Q: The target is a DUF3024 domain-containing protein from Vibrio: MISELEWRRITKRAEELCHYRNESVPVAQGKACFDFGETHVVFSKAVFSVDSMHCSHMYDVAKLIFYKDKREWRLFVRRLSTNNEQPEWKPHTSTPRSQDPIQLIELIEKDKEECIWV

The starting antibody Fv, numbered sequentially along each chain, is: VH: QVQLQQSGPRLVRPSQTLSLTCAISGDSISRGINAWSWIRQSPSRGLEWLGRTFVFIGGLDDYAVSVKSRITVNPDTSRNQFTLQLNSVTPEDTALYYCARKRFRSNGNYYPLGYWGQGTLVTVSS VL: QSALTQPASVSGSPGQSITISCTGTSSEVRNLNYASWYQQHPDKAPKVLLYEVSKRPSGVSSRFSGSKSGNTASLTISGLQAEDQADYHCSSVGSSGELVFGGGTKLTVL

Predicted complex (target, then binder):
Amino acid sequence: MISELEWRRITKRAEELCHYRNESVPVAQGKACFDFGETHVVFSKAVFSVDSMHCSHMYDVAKLIFYKDKREWRLFVRRLSTNNEQPEWKPHTSTPRSQDPIQLIELIEKDKEECIWV
Amino acid sequence: QVQLQQSGPRLVRPSQTLSLTCAISGDSISRGINAWSWIRQSPSRGLEWLGRTFVFIGGLDDYAVSVKSRITVNPDTSRNQFTLQLNSVTPEDTALYYCARKRFRSNGNYYPLGYWGQGTLVTVSS
Amino acid sequence: QSALTQPASVSGSPGQSITISCTGTSSEVRNLNYASWYQQHPDKAPKVLLYEVSKRPSGVSSRFSGSKSGNTASLTISGLQAEDQADYHCSSVGSSGELVFGGGTKLTVL
């Protein structure tokens, strides 16, 4: 079970990621946001209409899943399908797992391989 | 169940700053995409949208032209709340103030102000 | 002056149908496809009845229906009941994405 204190750490780091990324990205190119549940965190890219009246598209780009039996977090990245509208998830190529979810959030933020926020 | 609970002073003197707080229970202000909004109501102007903020989504904050030079709406994620600050108030700012949430979802629908606070009657008077 | 015009009051008898209009009267109000309707009883916050012209949230009676023609959105209440006596507000979106409310309509059930 993930403690309340650890959840506060995770969500604060996710908030920082979204804040920093969104400082430099125009609304039309998509803004970062996140959601979370009992054992996961999902990062998404939200594209707003030009008049900002609604979100025209939202794409989940990365997710962290906690595996209780292994006591580890696993990082999945969305692979875009060319012929359907349901995303496929694949493990992150270079760093698919970590004991420290903050390390994985930092990887999502930096996106050195330019494969997450595309 | 999501609830919006308002707090703040009910009497403010002219030229001062009106500050109101809206606390969220039953959900985190940081999750998903929501416009956190303030609306006021008076007999002379009816319902008047004042502005909105998004948590961590810059460039989408927006304010009504009538108050744009005097208003700030800010989230406070550590306390799961958001605030209204309206500077340099006059008796014309006397109104019933509401906070509200407008939801955004990936299905592209335009959702209304679905959750409202209980309202705070603010009188601006000497 | 509101950019959305509603009649100040309407009245009807129990069992009747009534319609409240909401007309965009300025270039600032561009898209009634996003029209919404709120019901407000005395001393209470507004409650959503309709959004995107005619969509009802869960829990709203099918007696409330909406339509639009040209620059006018309409709320129709069928089978009028005493508890329908309230203020009704339309809203839509201004040219810059700002939310705009009509002046409101007081419905009296006779």

A: All structures and binding effects here are computed predictions, not measurements.

Q: The first step changes heavy-chain glycine 59 to leucine and arginine 105 to tyrosine. Gly59 has no steady target contact, and Arg105 grazes target Cys55. Does the variant show enhanced predicted affinity?

A: No, greatly diminished, so the parent sequence stays. No reliable pose emerges to show which mutation is responsible.

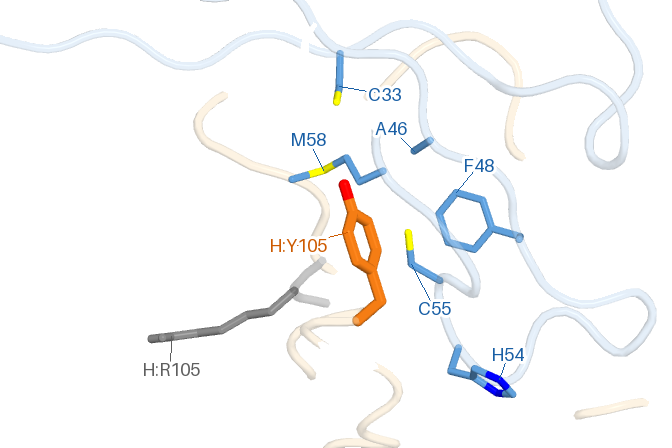
Heavy-chain arginine 105 (gray) to tyrosine (orange), overlaid on the parent's pose near target Cys55 and Met58 (blue). Dashes in these pictures mark polar contacts in a single prediction; only those that persist from model to model count as bonds in the text.

Q: Heavy-chain Ile57 rests against target Lys31 and Phe48. Does isoleucine 57 to glycine lose or gain predicted affinity?

A: Neither, and it is not kept. Gly57 only brushes target His19 and Asn22. Heavy-chain Phe56 trades target Glu15, Cys18 and His19 for Cys33 and Phe48, while heavy-chain Leu60 reaches target Lys31. This rearrangement may compensate for the missing side chain.

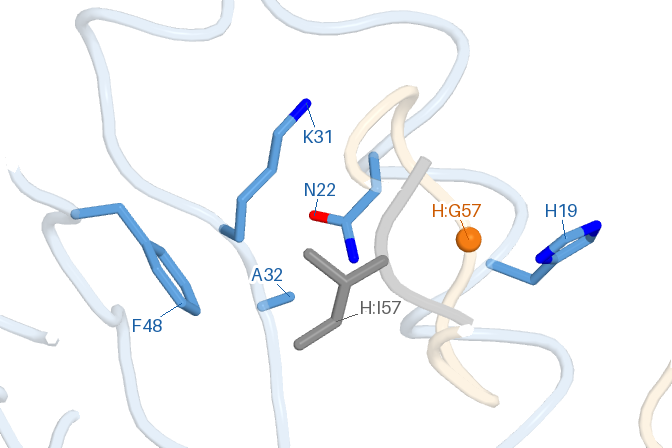
Heavy-chain isoleucine 57 to glycine, near target Lys31 and Phe48.

Q: Heavy-chain Arg52 grazes target Ser52. Heavy-chain Phe56 lies against the target's helical Glu15, Cys18 and His19, with a backbone hydrogen bond to Asn22. Do arginine 52 to serine and phenylalanine 56 to arginine make a better binder?

A: No, a far worse one is predicted, without a dependable pose. Replacing a ring with a flexible, charged side chain may spoil the helix packing, though either mutation could be responsible.

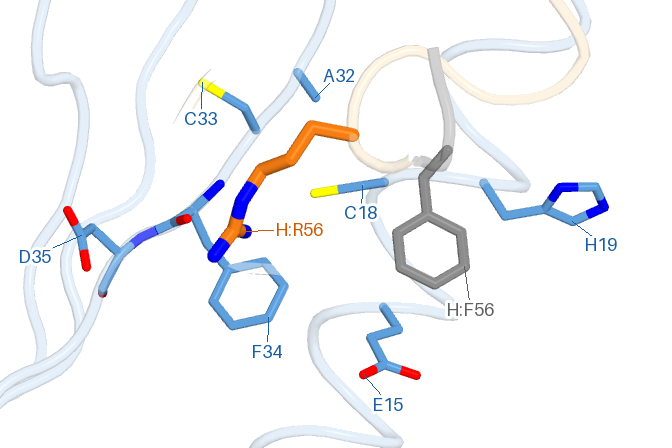
Heavy-chain phenylalanine 56 to arginine, overlaid near target Glu15, Cys18 and His19.

Q: Would heavy-chain isoleucine 57 to proline, at that contact with target Lys31 and Phe48, help or hurt?

A: It is predicted to hurt, and the placement becomes uncertain. Since glycine is tolerated, proline's rigid backbone may prevent the loop from adjusting.

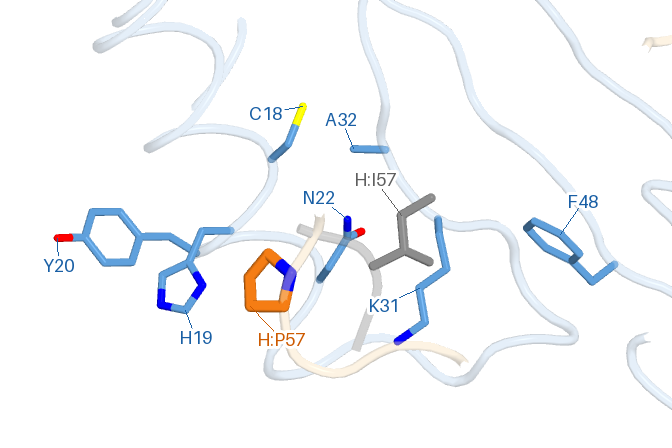
Heavy-chain isoleucine 57 to proline, overlaid near target Lys31 and Phe48.

Q: I'm considering ordering heavy-chain isoleucine 33 to methionine with phenylalanine 104 to isoleucine. Ile33 touches target Cys33, Phe48 and Met58; Phe104 touches target Phe48, His54 and Cys55. Is binding better or worse?

A: Worse; predicted binding drops, with no clear pose. Both replacements remain hydrophobic, so shape around target Phe48 may matter.

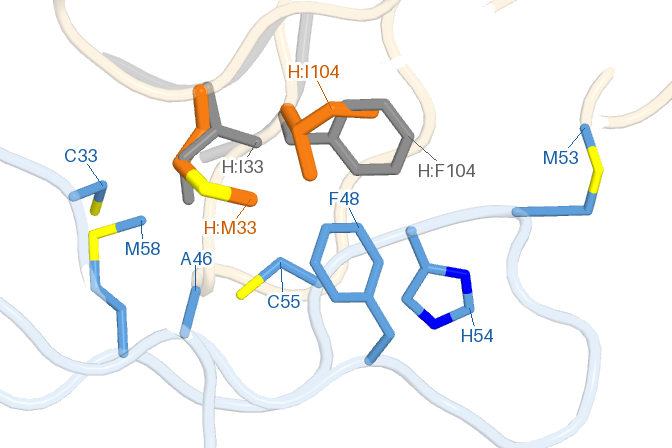
Heavy-chain isoleucine 33 to methionine and phenylalanine 104 to isoleucine, around target Phe48.

Q: Heavy-chain Gly58 skims target Val27 and Lys31. Does glycine 58 to phenylalanine enhance affinity over the parent sequence?

A: No, predicted affinity is comparable, so the parent stays. The ring settles against target Asn22 and Glu23, but that added contact apparently isn't enough alone.

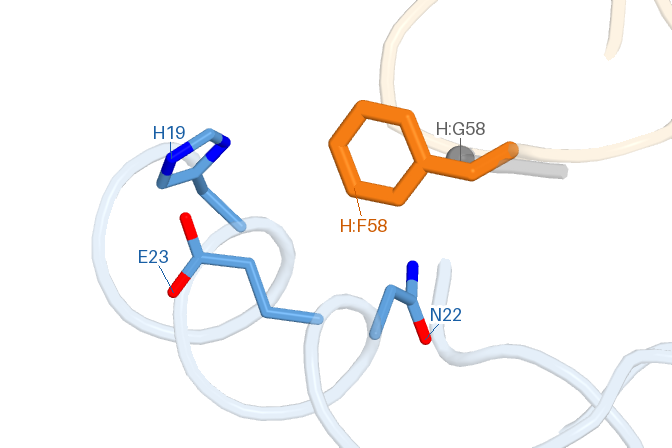
Heavy-chain glycine 58 to phenylalanine, near target His19, Asn22 and Glu23.

Q: Heavy-chain Ser28 grazes target Phe36, while heavy-chain Ser30 touches target Glu15 and Phe34, hydrogen-bonding to the glutamate. Do serine 28 to lysine and serine 30 to glycine lose or gain affinity?

A: The pair loses predicted affinity and lacks a trustworthy pose. Removing the Ser30 hydroxyl is a plausible cause, though the lysine may contribute.

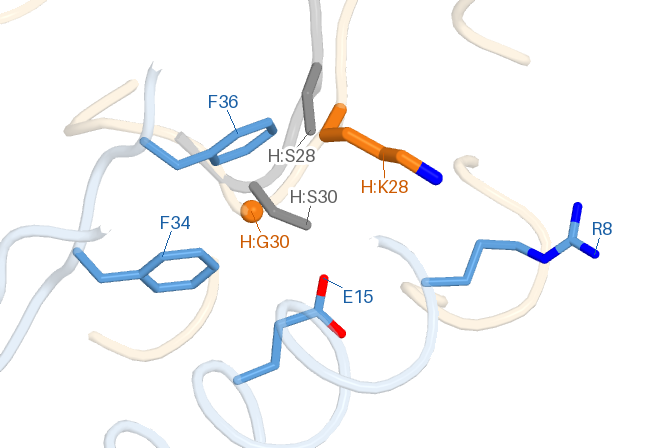
Heavy-chain serine 28 to lysine and serine 30 to glycine, near target Glu15 and Phe36.

Q: Heavy-chain Arg31 lies against target Asp35 and Phe36, forming a salt bridge with the aspartate. Does arginine 31 to histidine, with heavy-chain arginine 52 to glutamate beside target Ser52, make a better binder?

A: No, a worse one is predicted, its pose unresolved. Shorter and mostly neutral, histidine probably cannot keep the bridge, but the charge reversal could also matter.

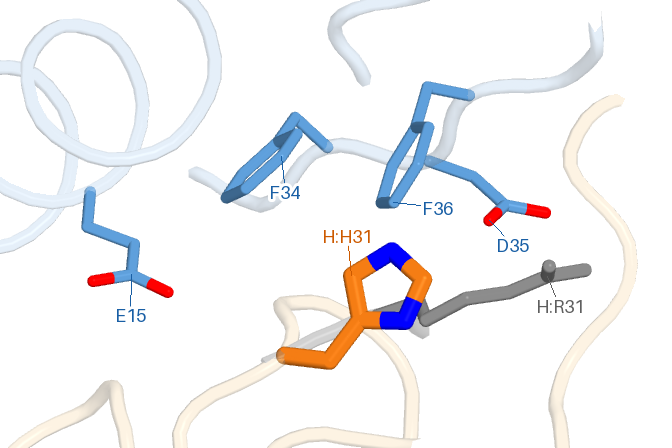
Heavy-chain arginine 31 to histidine, near target Asp35 and Phe36.

Q: Would heavy-chain phenylalanine 56 to valine, against the target helix, and isoleucine 57 to valine, against target Lys31 and Phe48, help or hurt?

A: Hurt, badly, in the prediction, which offers no reliable placement. Because position 57 tolerates even glycine, suspicion falls on the lost ring, though it isn't tested alone.

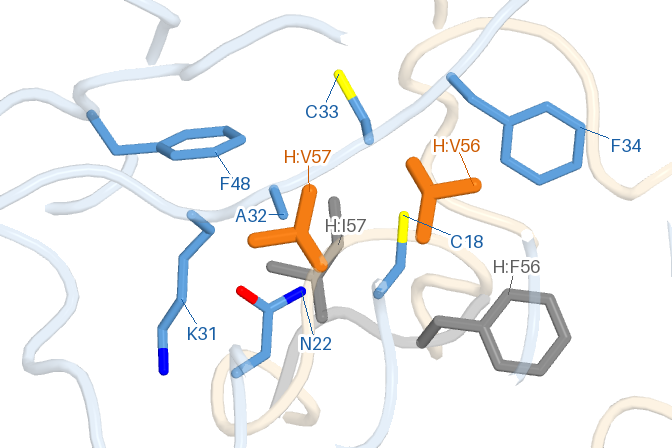
Heavy-chain phenylalanine 56 and isoleucine 57 to valines, overlaid near target Cys18, Lys31 and Phe48.

Q: Suppose I order heavy-chain arginine 31 to threonine, at the bridge to target Asp35, with light-chain glycine 97 to tryptophan. Gly97 brushes target Asp51 and Met53. Better or worse?

A: Much worse; predicted binding drops sharply, with no settled pose. Threonine cannot form the salt bridge, and tryptophan might crowd the target loop.

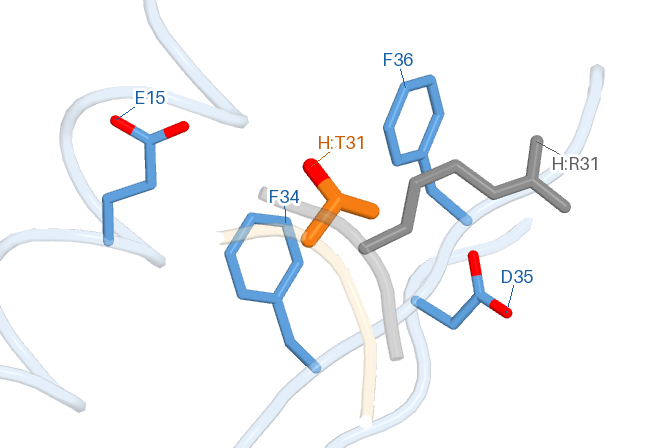
Heavy-chain arginine 31 to threonine, near target Asp35 and Phe36.

Q: Heavy-chain Tyr110 leans on target Met53. Does tyrosine 110 to leucine enhance affinity?

A: No, predicted affinity is diminished, and the starting design remains the parent. The new contacts are uncertain, but methionine often favors aromatic faces, which leucine lacks.

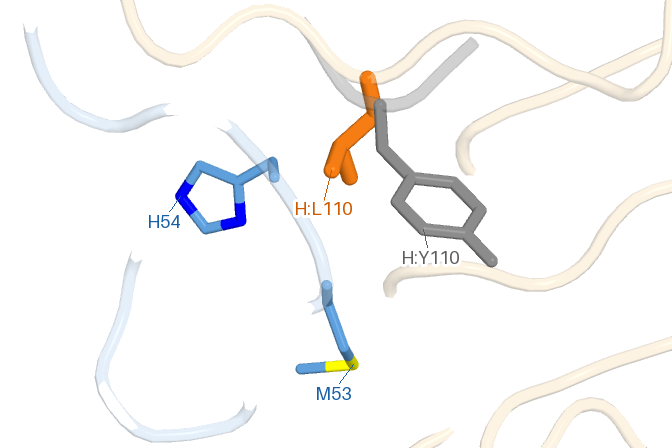
Heavy-chain tyrosine 110 to leucine, overlaid near target Met53 and His54.

Q: Take heavy-chain isoleucine 33 to valine, against target Cys33, Phe48 and Met58, with glycine 58 to phenylalanine, beside target Val27 and Lys31. Is affinity lost or gained?

A: It gains predicted affinity and becomes the parent sequence. Val33 keeps the same partners, Phe58 meets target His19, Asn22 and Glu23, and heavy-chain Arg52 hydrogen-bonds to target Ser52's backbone. Since Phe58 alone is neutral, valine appears to help in its company, perhaps by allowing a closer fit.

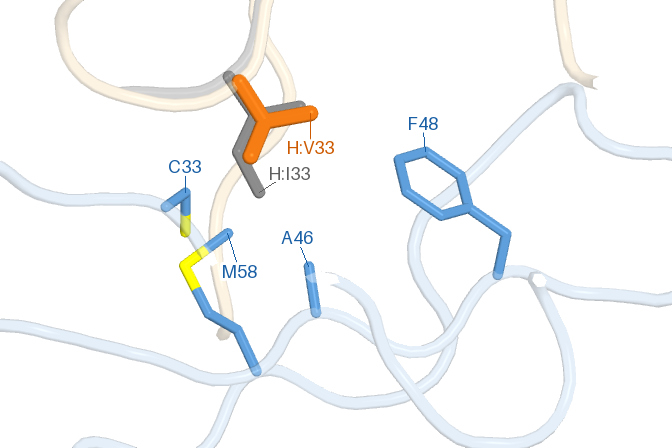
Heavy-chain isoleucine 33 to valine, near target Cys33, Phe48 and Met58.

Q: Heavy-chain Phe54 touches target Phe48, and heavy-chain Phe58 now covers target His19, Asn22 and Glu23. Do phenylalanine 54 to isoleucine and phenylalanine 58 to lysine make a better binder?

A: No, a worse one is predicted. Ile54 has no steady contact, Lys58 only skims target His19 and Glu23, and heavy-chain Arg52 loses its hydrogen bond. Reduced packing at either site could explain it.

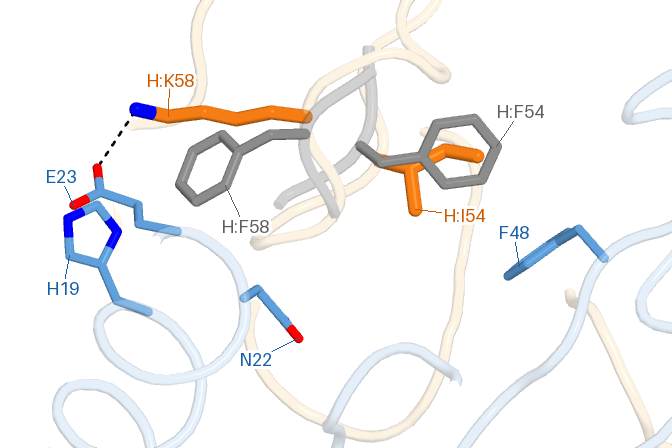
Heavy-chain phenylalanine 54 to isoleucine and phenylalanine 58 to lysine, near target His19, Glu23 and Phe48.

Q: Would heavy-chain phenylalanine 54 to leucine alone, against target Phe48, help or hurt?

A: It is predicted to help, and it is carried forward. Leucine keeps the Phe48 contact that isoleucine loses, perhaps because it branches farther from the backbone. The contacts don't explain its advantage over phenylalanine.

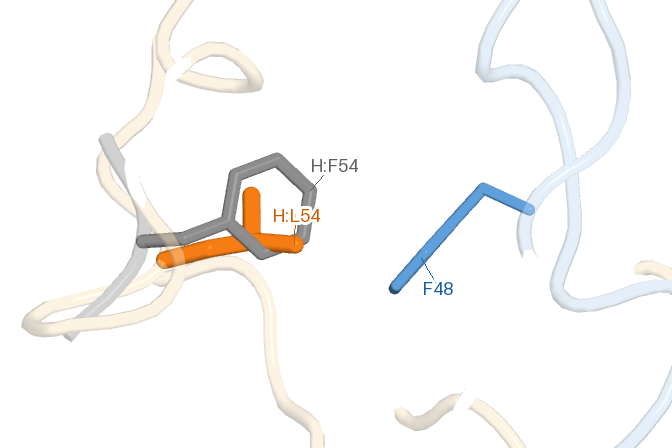
Heavy-chain phenylalanine 54 to leucine, beside target Phe48.

Q: I'm weighing heavy-chain arginine 105 to glutamine with serine 106 to arginine. Arg105 grazes target Cys55, and Ser106 touches target Met58. Is binding better or worse?

A: Better; predicted binding improves, and both join the parent sequence. Each keeps its contact, and Arg106 adds a salt bridge to target Asp60, the likeliest reason, though not an isolated one. Heavy-chain Phe58 also gains a backbone hydrogen bond to target Lys31, while heavy-chain Leu60 and Lys102 pick up target Val27 and Met53, respectively.

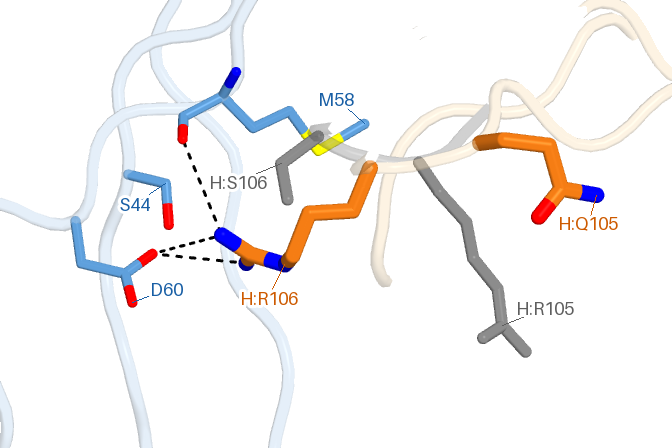
Heavy-chain arginine 105 to glutamine and serine 106 to arginine, near target Met58 and Asp60.

Q: Heavy-chain Lys102 touches target Met53 and hydrogen-bonds to its backbone. Heavy-chain Phe104 spans target Phe48, Met53, His54 and Cys55. Do lysine 102 to valine and phenylalanine 104 to valine enhance affinity?

A: No, predicted affinity is diminished. Val102 loses steady contact and Val104 retains only target Cys55, suggesting the valines are too short. Light-chain Tyr34 also lets go of target Asp51 and Met53, and heavy-chain Phe58 loses its bond to target Lys31.

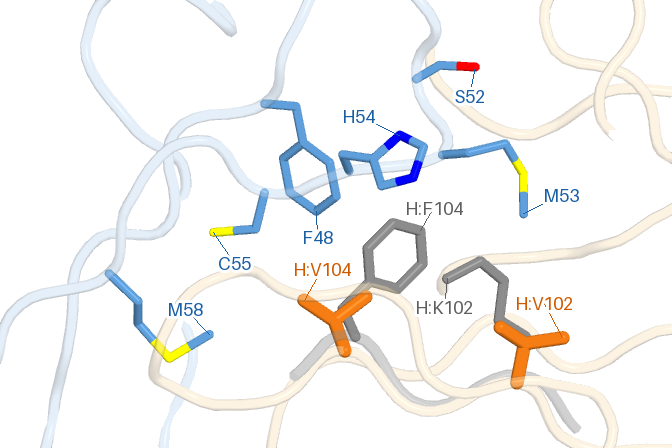
Heavy-chain lysine 102 and phenylalanine 104 to valines, near target Met53, His54 and Cys55.

Q: What about heavy-chain isoleucine 57 to glycine, at target Lys31 and Phe48, with phenylalanine 104 to valine, at target Phe48 and the Met53 loop? Is affinity lost or gained?

A: Predicted affinity falls steeply, leaving no credible pose. Glycine is tolerated in the starting design, but trimming two partners of target Phe48 together may be too much.

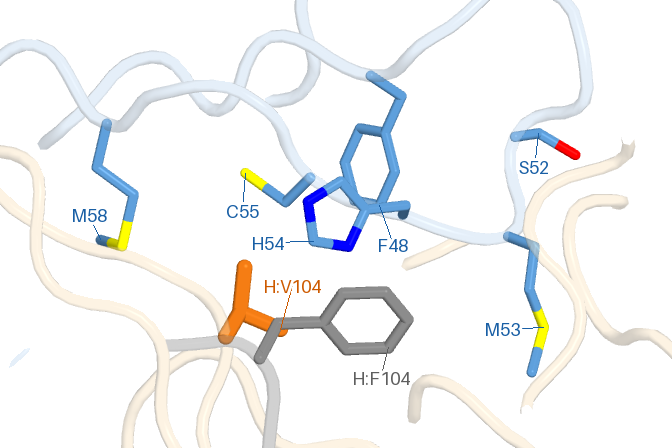
Heavy-chain phenylalanine 104 to valine, near target Phe48, Met53 and Cys55.

Q: Which design is best overall?

A: The one carrying heavy-chain Val33, Leu54, Phe58, Gln105 and Arg106. It is predicted to bind far better than the start, with moderate confidence in the interface: VH: QVQLQQSGPRLVRPSQTLSLTCAISGDSISRGVNAWSWIRQSPSRGLEWLGRTLVFIFGLDDYAVSVKSRITVNPDTSRNQFTLQLNSVTPEDTALYYCARKRFQRNGNYYPLGYWGQGTLVTVSS VL: QSALTQPASVSGSPGQSITISCTGTSSEVRNLNYASWYQQHPDKAPKVLLYEVSKRPSGVSSRFSGSKSGNTASLTISGLQAEDQADYHCSSVGSSGELVFGGGTKLTVL

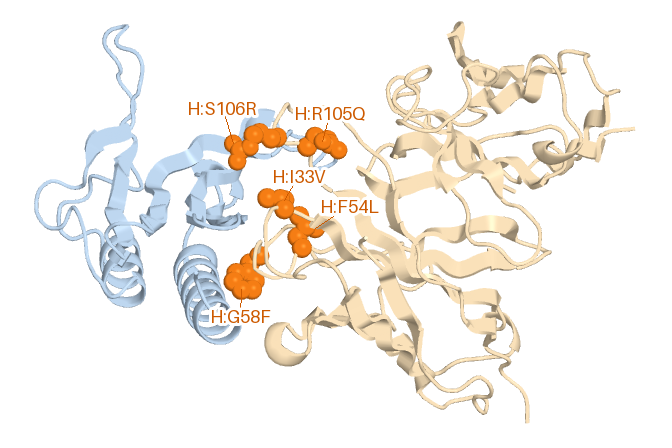
The final complex, with the target pale blue, the binder pale orange and changed side chains as orange spheres.

Q: What does this target want from a binder?

A: The predictions favor hydrophobic packing around target Phe48, from heavy-chain Val33, Leu54, Ile57, Leu60 and aromatic Phe104. They favor rings at heavy-chain 56 and 58 along the target helix, and heavy-chain Lys102 and Tyr110 with light-chain Tyr34 at target Met53. Polar anchors complete the modelled interface: heavy-chain Arg31 and Arg106 pair with target Asp35 and Asp60, while heavy-chain Ser30 and Gly32 hydrogen-bond to target Glu15 and the Phe34 backbone.

In the heavy chain, they disfavor proline at 57 and leucine at 110. Replacing Ser30, Arg31, Phe56, Lys102 or Phe104 also looks risky, although that evidence comes only from paired mutations.